# Fitting a nanobody to a Bacillota glycosyltransferase

The target was a glycosyltransferase from Bacillota, or possibly one domain of it. Enzymes of this kind transfer sugars between molecules.

Target sequence: MIFVTVGTHEQSFDRLLIEIDRYAKENCLSKESIVVQKGYSNYELKHVTAQTMFSIEEMSNFYEKADLILTHGGPGSMFPAWILGKPIIAIPRQAKFNEHVDNHQLEFCDFMESKGKLVAVKDISELSNTIDVVMKKVQIKGHESKTQLFLDRFESEVESILGGQR

Starting nanobody: QVQLVETGGGLVQAGGSLRLSCAASGNISRIEVMGWFRQAPGKQRELVAAIDSDGIPVYADSVKGRFTISRDNTKGSVYLQMNSLKPEDTAVYYCAAIDQYSMDMEFDYWGRGTQVTVSS

This is the structural model for those sequences.
């Protein structure tokens, strides 16, 4: 299951929502395969499960169950995924698309990607291939008996960010 | 700048409850994540609970089911309801926050801490 969240910002993020709906259609996915918290976007998603907002309990459950998190480039929305050791594709909001007042998400995502902590997608045309690449890695990890070592590495990286030294 | 002030610490018997509060002041619109860390004597500081601006909580395994974090975005406040307290919960509890301009998901703002002591 892929969980997609755009946050609760008043500015829409249709660039992402249109592309994820297209991805689901082109790959003939069931509606349950991708769950989208779409915020206040006017775009009507047809091929995924989508709501403006979910309850806190529902959101927490989606973060825990997801194999992959797609989110905007805000630290707040990434934080639950990071603590849980989930793979993250970040699509930073950009001022030129009227998605945010400035470009600080671009800078944040570039830095985090340079540290190997997420995959950033700035050009939305690259999203579909990026999902396929990341999901293939998730499937390989699930097949190998060494899956726990991989997860432990992710958890260690999150702990070093949150707690400083241990 | 953001300043964080904790209240609600104290001495409590095992099995008891406390409610910690943290008030943010200054440029509170910059805060994306608020949370609580604790540090017991001779131990490393550890995350207890955190909550994002959408109200999504995360908890350390040692406190799940006993502690509840909540947030009031309009007041810039975060709360920690601590139930079924154990002696091992004894620590200094720190309020902390992540700025929206954080470059590496580090907690940028820290309170002075409040002592919680759980007697057997």
């Amino acid at each position: 299951m892929i969980f997609v969240t755009v946050g609760t910002h008043e500015q829409s993020f249709d660039r992402l929502l249109i592309e994820i709906d297209r991805y689901a259609k082109e790959n003939c996915l069931s509606k349950e395969s991708i769950v989208v918290q779409k915020g206040y976007s006017n775009y009507e998603l047809k091929h995924v499960t989508a709501q403006t907002m979910f309850s806190i309990e529902e959101m927490s459950n989606f973060y825990e169950k997801a194999d992959l998190i797609l989110t905007h480039g805000g630290p707040g929305s990434m934080f639950p995924a990071w603590i849980l050791g989930k793979p993250i594709i970040a699509i930073p909001r950009q001022a030129k698309f009227n998605e945010h007042v400035d470009n600080h998400q671009l800078e944040f995502c570039d830095f985090m990607e340079s540290k190997g902590k997420l995959v950033a997608v700035k050009d939305i045309s690259e999203l579909s291939n990026t999902i396929d690449v990341v999901m293939k890695k998730v499937q390989i990890k699930g097949h190998e008996s060494k899956t726990q070592l991989f997860l432990d590495r992710f958890e260690s990286e999150v702990e070093s960010i949150l707690g400083g030294q241990r | 700048q953001v300043q964080l002030v904790e209240t609600g610490g104290g001495l409590v018997q095992a099995g008891g409850s406390l409610r910690l509060s943290c008030a943010a002041s200054g440029n509170i619109s910059r805060i994306e994540v608020m949370g609580w860390f604790r540090q017991a004597p001779g131990k490393q500081r550890e995350l207890v609970a955190a909550i994002d601006s959408d109200g999504i909580p995360v908890y350390a395994d040692s406190v799940k089911g006993r502690f509840t974090i909540s947030r009031d975005n309009t007041k810039g406040s975060v709360y920690l309801q601590m139930n079924s307290l154990k002696p091992e919960d004894t620590a200094v509890y720190y309020c902390a926050a992540i700025d929206q301009y954080s470059m590496d998901m580090e907690f940028d703002y820290w309170g002075r801490g409040t002592q919680v002591t759980v007697s057997s």

The site was mostly helical. It included a largely hydrophobic stretch of the target from P75 to I83, a neighbouring helix bearing H104, E107 and F111, and loop residues such as H100 and D102. Numbering runs sequentially along each chain and follows no antibody scheme.

All structures and binding outcomes here were computed, and none was measured. A script chose the substitutions, making each mutant from the best design so far, called the incumbent.

## E32→H + Q100→Y

My read on E32→H + Q100→Y was a large predicted loss in affinity. In the starting nanobody, E32 of CDR1 grazed target G76, and Q100 of CDR3 grazed target P75 and H104. The mutant could not be placed reliably, so any crowding by the new rings was conjecture.

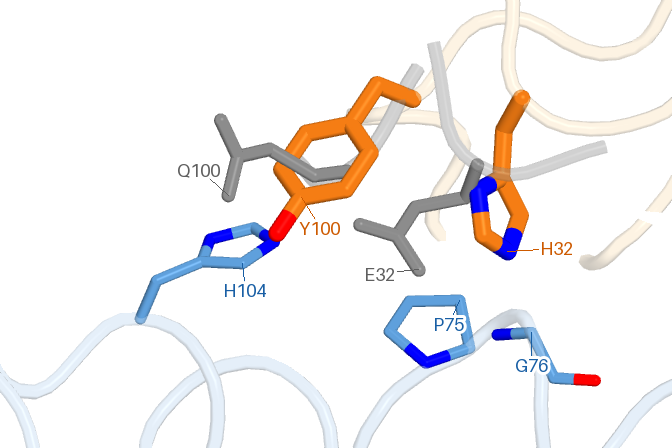
E32→H + Q100→Y near target P75, G76 and H104, with old side chains gray, new ones orange and target residues blue. In every panel, a dashed line is a polar contact in that particular model; only those that persist from model to model count as bonds in the text.

## D99→E

D99→E was predicted to be a steep regression from the incumbent. This CDR3 aspartate had only brushed target P75, and glutamate kept its charge while adding a methylene. Yet no dependable binding pose emerged, which so faint a contact did not explain.

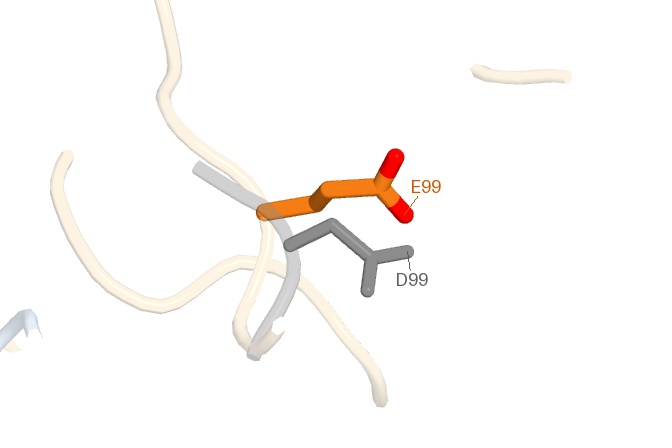
D99→E, with no target residue close enough to draw.

## E106→P + F107→Y

With E106→P + F107→Y applied, binding was expected to weaken sharply. In CDR3, E106 had no consistent partner, while F107 lay against target F79. Proline may have distorted the loop, or tyrosine's hydroxyl may have suited the greasy surface poorly, but the pose was too uncertain to tell.

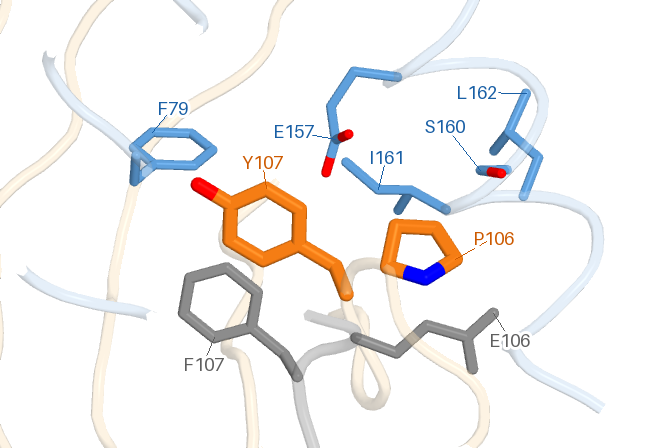
E106→P + F107→Y with target F79, E157, S160, I161 and L162.

## D52→I + P57→L

With D52→I + P57→L, the modelled association deteriorated badly. These CDR2 residues had rested on target G76 and target I56, respectively. The mutant gave up both a small polar group and a backbone-stiffening proline, and had no trustworthy pose. The starting nanobody remained the incumbent.

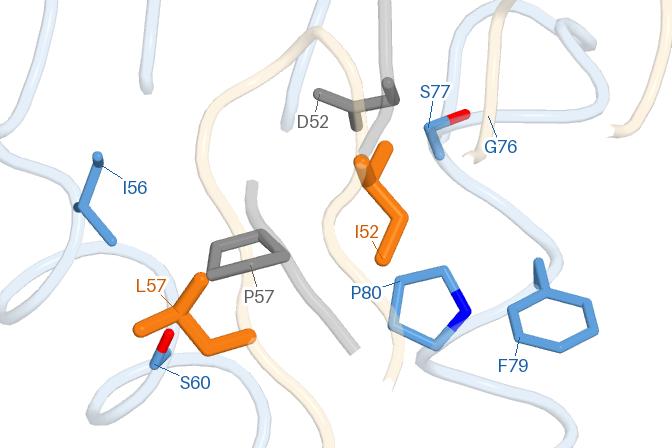
D52→I + P57→L with target I56, S60, G76, S77, F79 and P80.

## Q100→E + M103→K

Here Q100→E + M103→K raised predicted binding greatly. Where glutamine had made glancing contacts, binder E100 hydrogen-bonded to target H100 and H104 and leaned on the latter. Carboxylates are good acceptors for histidine, which plausibly helped.

Also in CDR3, M103 had packed against target E107 and F111, whereas K103 only skimmed target F108 and F111. Binder D104 gained a salt bridge to target K117, and binder D54 lost its packing on target T8. Neither substitution was tested alone, and both were carried forward.

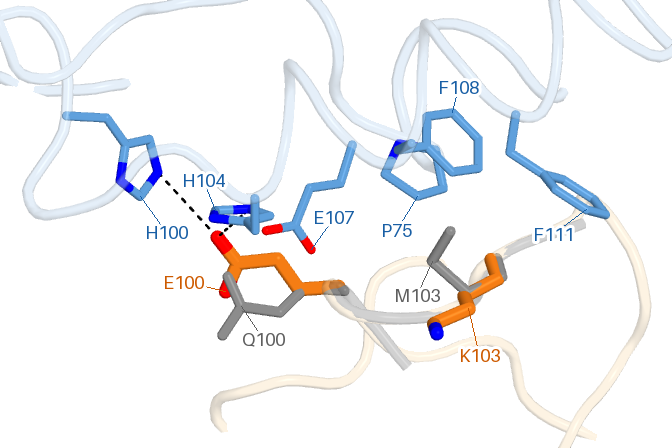
Q100→E + M103→K with target P75, H100, H104, E107, F108 and F111.

## V58→H

I read V58→H as a probable gain in computed affinity. The CDR2 valine had touched target F79, P80 and I83, while histidine kept only I83. Packing between binder I56 and target I56 also disappeared. These contacts did not account for the gain, but H58 joined the incumbent.

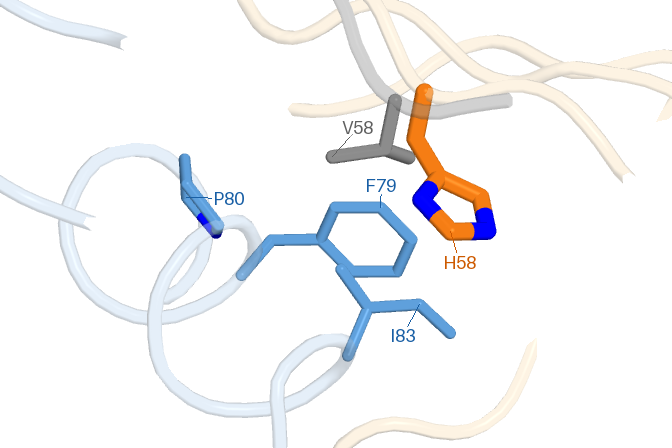
V58→H beside target F79, P80 and I83.

## D52→N + D104→S

D52→N + D104→S was a predicted improvement on the incumbent. Binder D52 had by then only grazed target G76 and P80, but N52 settled against G76 and hydrogen-bonded to its backbone. Asparagine is about aspartate's size and can donate hydrogen bonds as well as accept them, which may have suited that spot.

Binder S104 stayed on target F111 but gave up the salt bridge to K117, so that bridge appeared dispensable. Binder I98 also came off target F79. The pair was kept, with the credit unresolved.

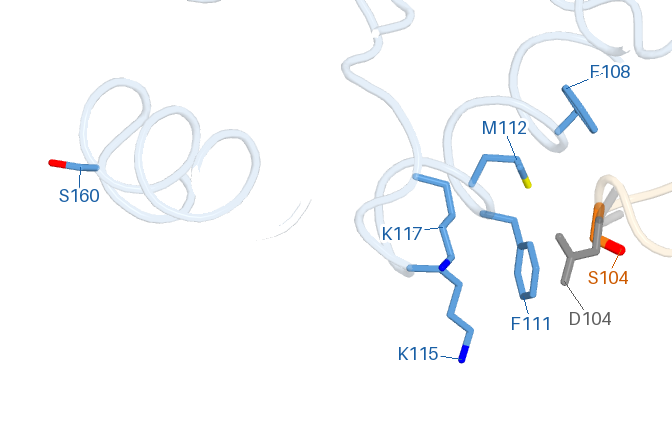
D104→S with target F108, F111, M112, K115, K117 and S160.

## V33→S + G55→Q

Under V33→S + G55→Q, binding was expected to become much weaker. V33 in CDR1 had packed against target F79, which the smaller, polar serine hardly reached. In CDR2, Q55 lay against target I56, which glycine had merely brushed.

Binder D54 gained a hydrogen bond to target T8, and I98 returned to F79. However, binder E100 lost its hydrogen bond to target H104, and binder E32 and I56 left target P75 and P80, respectively. Losing valine's hydrophobic contact was a plausible cause, though it was not isolated.

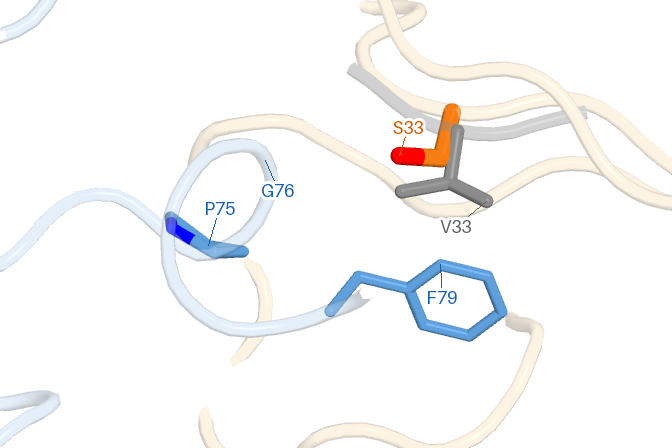
V33→S near target P75, G76 and F79.

## E32→L + S104→W

With E32→L + S104→W, the predicted association fell off severely. Leucine preserved binder E32's packing on target P75 and G76, but could not make the hydrogen bond to G76's backbone that glutamate had acquired. Binder N52 lost its packing there too.

Tryptophan spread beyond serine's partner, target F111, to M112, K115 and K117, and binder I56 and I98 picked up contacts. The broader footprint apparently could not make up for the disturbance around G76, or was itself too bulky.

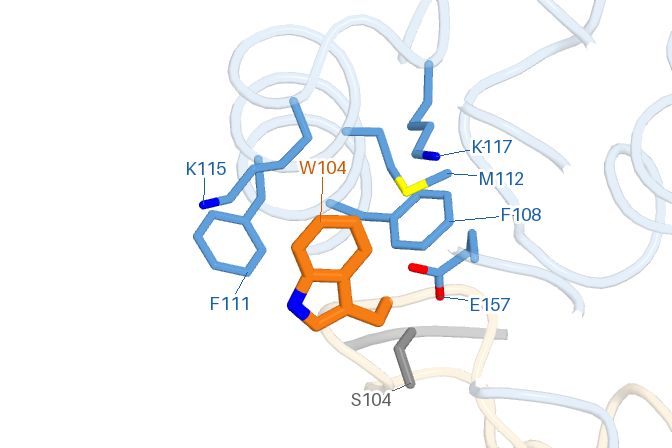
S104→W with target F108, F111, M112, K115, K117 and E157.

## N52→F + D54→P

Here N52→F + D54→P lowered computed binding drastically. Binder F52 traded the hydrogen bond at target G76 for packing on F79, P80 and I83. Neighbouring D54 had only loose contacts, and proline merely grazed target I56.

The whole pose shifted. Binder L47 and I98 gained packing, but binder A50, E100 and M105 lost theirs on target F79, H104 and P75, respectively. Both mutants with a large hydrophobe at position 52 fared poorly, although each also added or removed a proline.

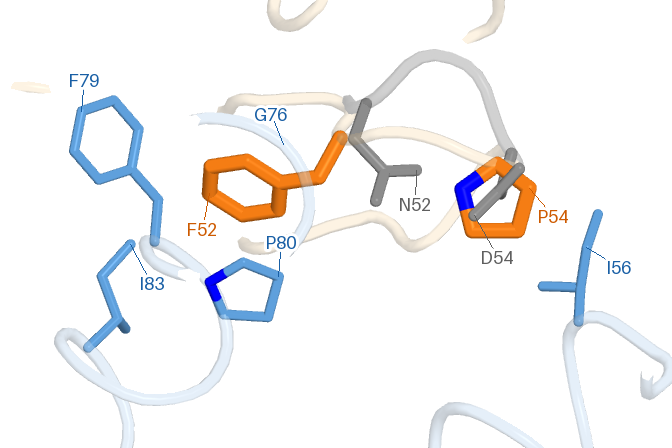
N52→F + D54→P with target I56, G76, F79, P80 and I83, the old binder laid onto the new pose.

## G55→E

For G55→E, my read was no real difference in predicted affinity. Binder E55 lay against target I56, much as glutamine had, and the incumbent stayed. The position evidently had room for a long side chain, which pointed further suspicion at V33→S in the earlier pair.

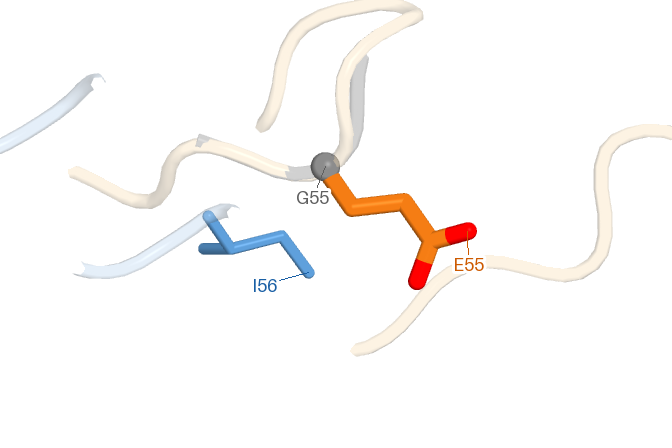
G55→E beside target I56.

## S104→N + F107→W

S104→N + F107→W came out about level with the incumbent in predicted binding. Binder N104 still met target F111, W107 still met target F79, and I98 regained F79. Both substitutions preserved the chemical character of their positions, which probably explained the tolerance. Neither was adopted.

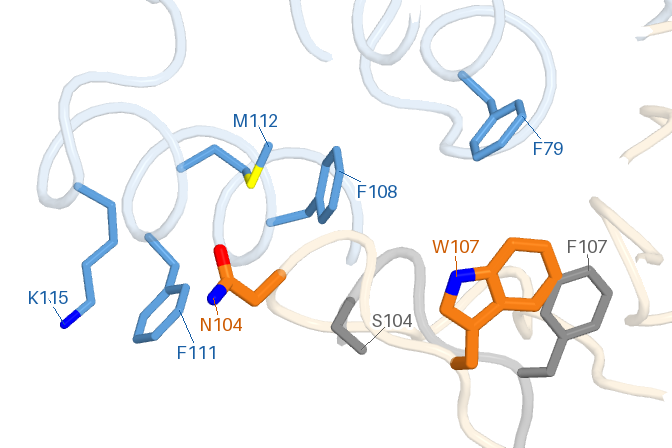
S104→N + F107→W with target F79, F108, F111, M112 and K115.

## M105→F

When M105→F was applied, the modelled interaction weakened. This CDR3 methionine sat in a hydrophobic pocket formed by target P75, M78, F79, W82, F108 and M112. Phenylalanine reached the same residues, and binder I98 gained F79, so the contacts alone offered no explanation. A flexible side chain perhaps fitted better than a rigid ring.

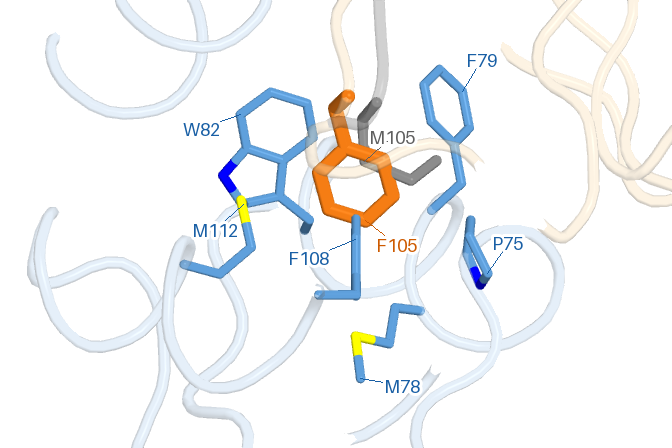
M105→F among target P75, M78, F79, W82, F108 and M112.

## I56→K + S104→G

With I56→K + S104→G, predicted association worsened greatly. Binder I56 had nestled against target M59, Y63 and P80. Lysine kept P80 but left the other two, hydrogen-bonding to target S60 instead. Binder G104, lacking a side chain, scarcely touched target F111, although binder K103 now packed there. Lost hydrophobic packing, a floppier CDR3, or both could have been responsible.

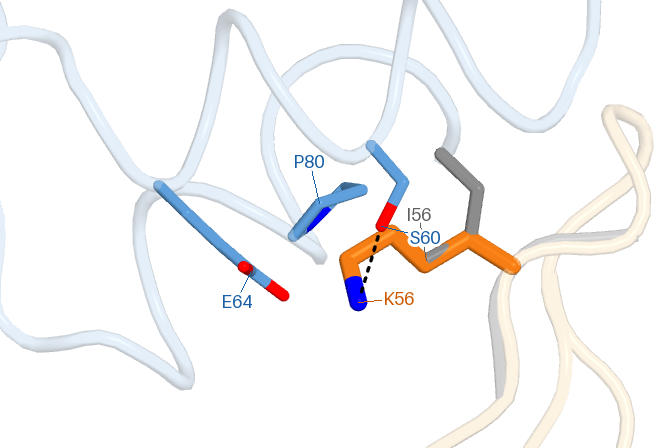
I56→K with target S60, E64 and P80, the old binder laid onto the new pose.

## K103→I

Here K103→I kept predicted binding roughly steady. In the incumbent, binder K103 formed a salt bridge with target E107, and isoleucine exchanged it for packing on target F111. Either contact seemed to serve, hinting that E100 had driven the earlier joint gain. Lysine was retained.

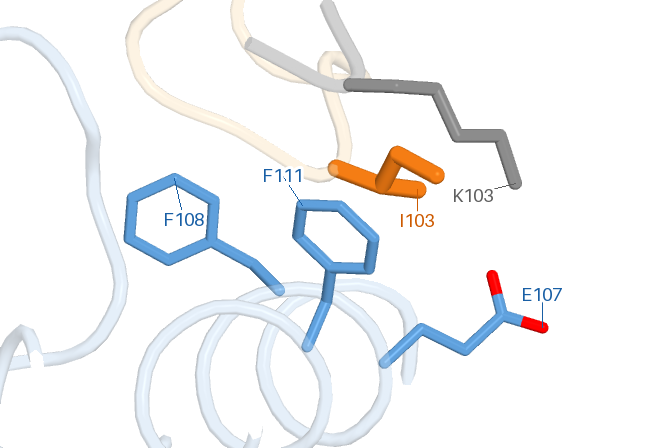
K103→I with target E107, F108 and F111.

## What the predictions favor

The best design carried D52→N + V58→H + Q100→E + M103→K + D104→S. It was predicted to bind far better than the starting nanobody, with a confidently modelled interface.

Final nanobody: QVQLVETGGGLVQAGGSLRLSCAASGNISRIEVMGWFRQAPGKQRELVAAINSDGIPHYADSVKGRFTISRDNTKGSVYLQMNSLKPEDTAVYYCAAIDEYSKSMEFDYWGRGTQVTVSS

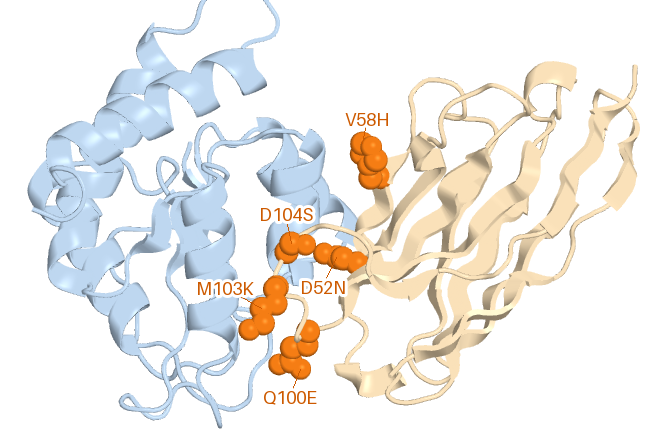
The final complex, with the target pale blue, the binder pale orange and side chains that differ from the start as orange spheres.

The predictions favored a hydrophobic core of binder V33, A50 and an aromatic residue at 107 around target F79, with flexible M105 in the adjoining pocket. Binder I56 covered target M59, Y63 and P80, and histidine was preferred to valine at 58, beside target I83.

Around that core, they favored well-placed polar groups: binder E32 and N52 at the backbone of target G76, E100 at target H100 and H104, and Y101 hydrogen-bonded to target D102. Binder position 55 accepted glycine or glutamate, 103 lysine or isoleucine, and 104 serine or asparagine.

The clearest things to avoid were lengthening binder D99 and putting phenylalanine at 105. Paired substitutions also cautioned against bulky hydrophobes at 52, losing the glutamate at 32, polar replacements at 33 or 56, tryptophan or glycine at 104, and adding or removing loop prolines.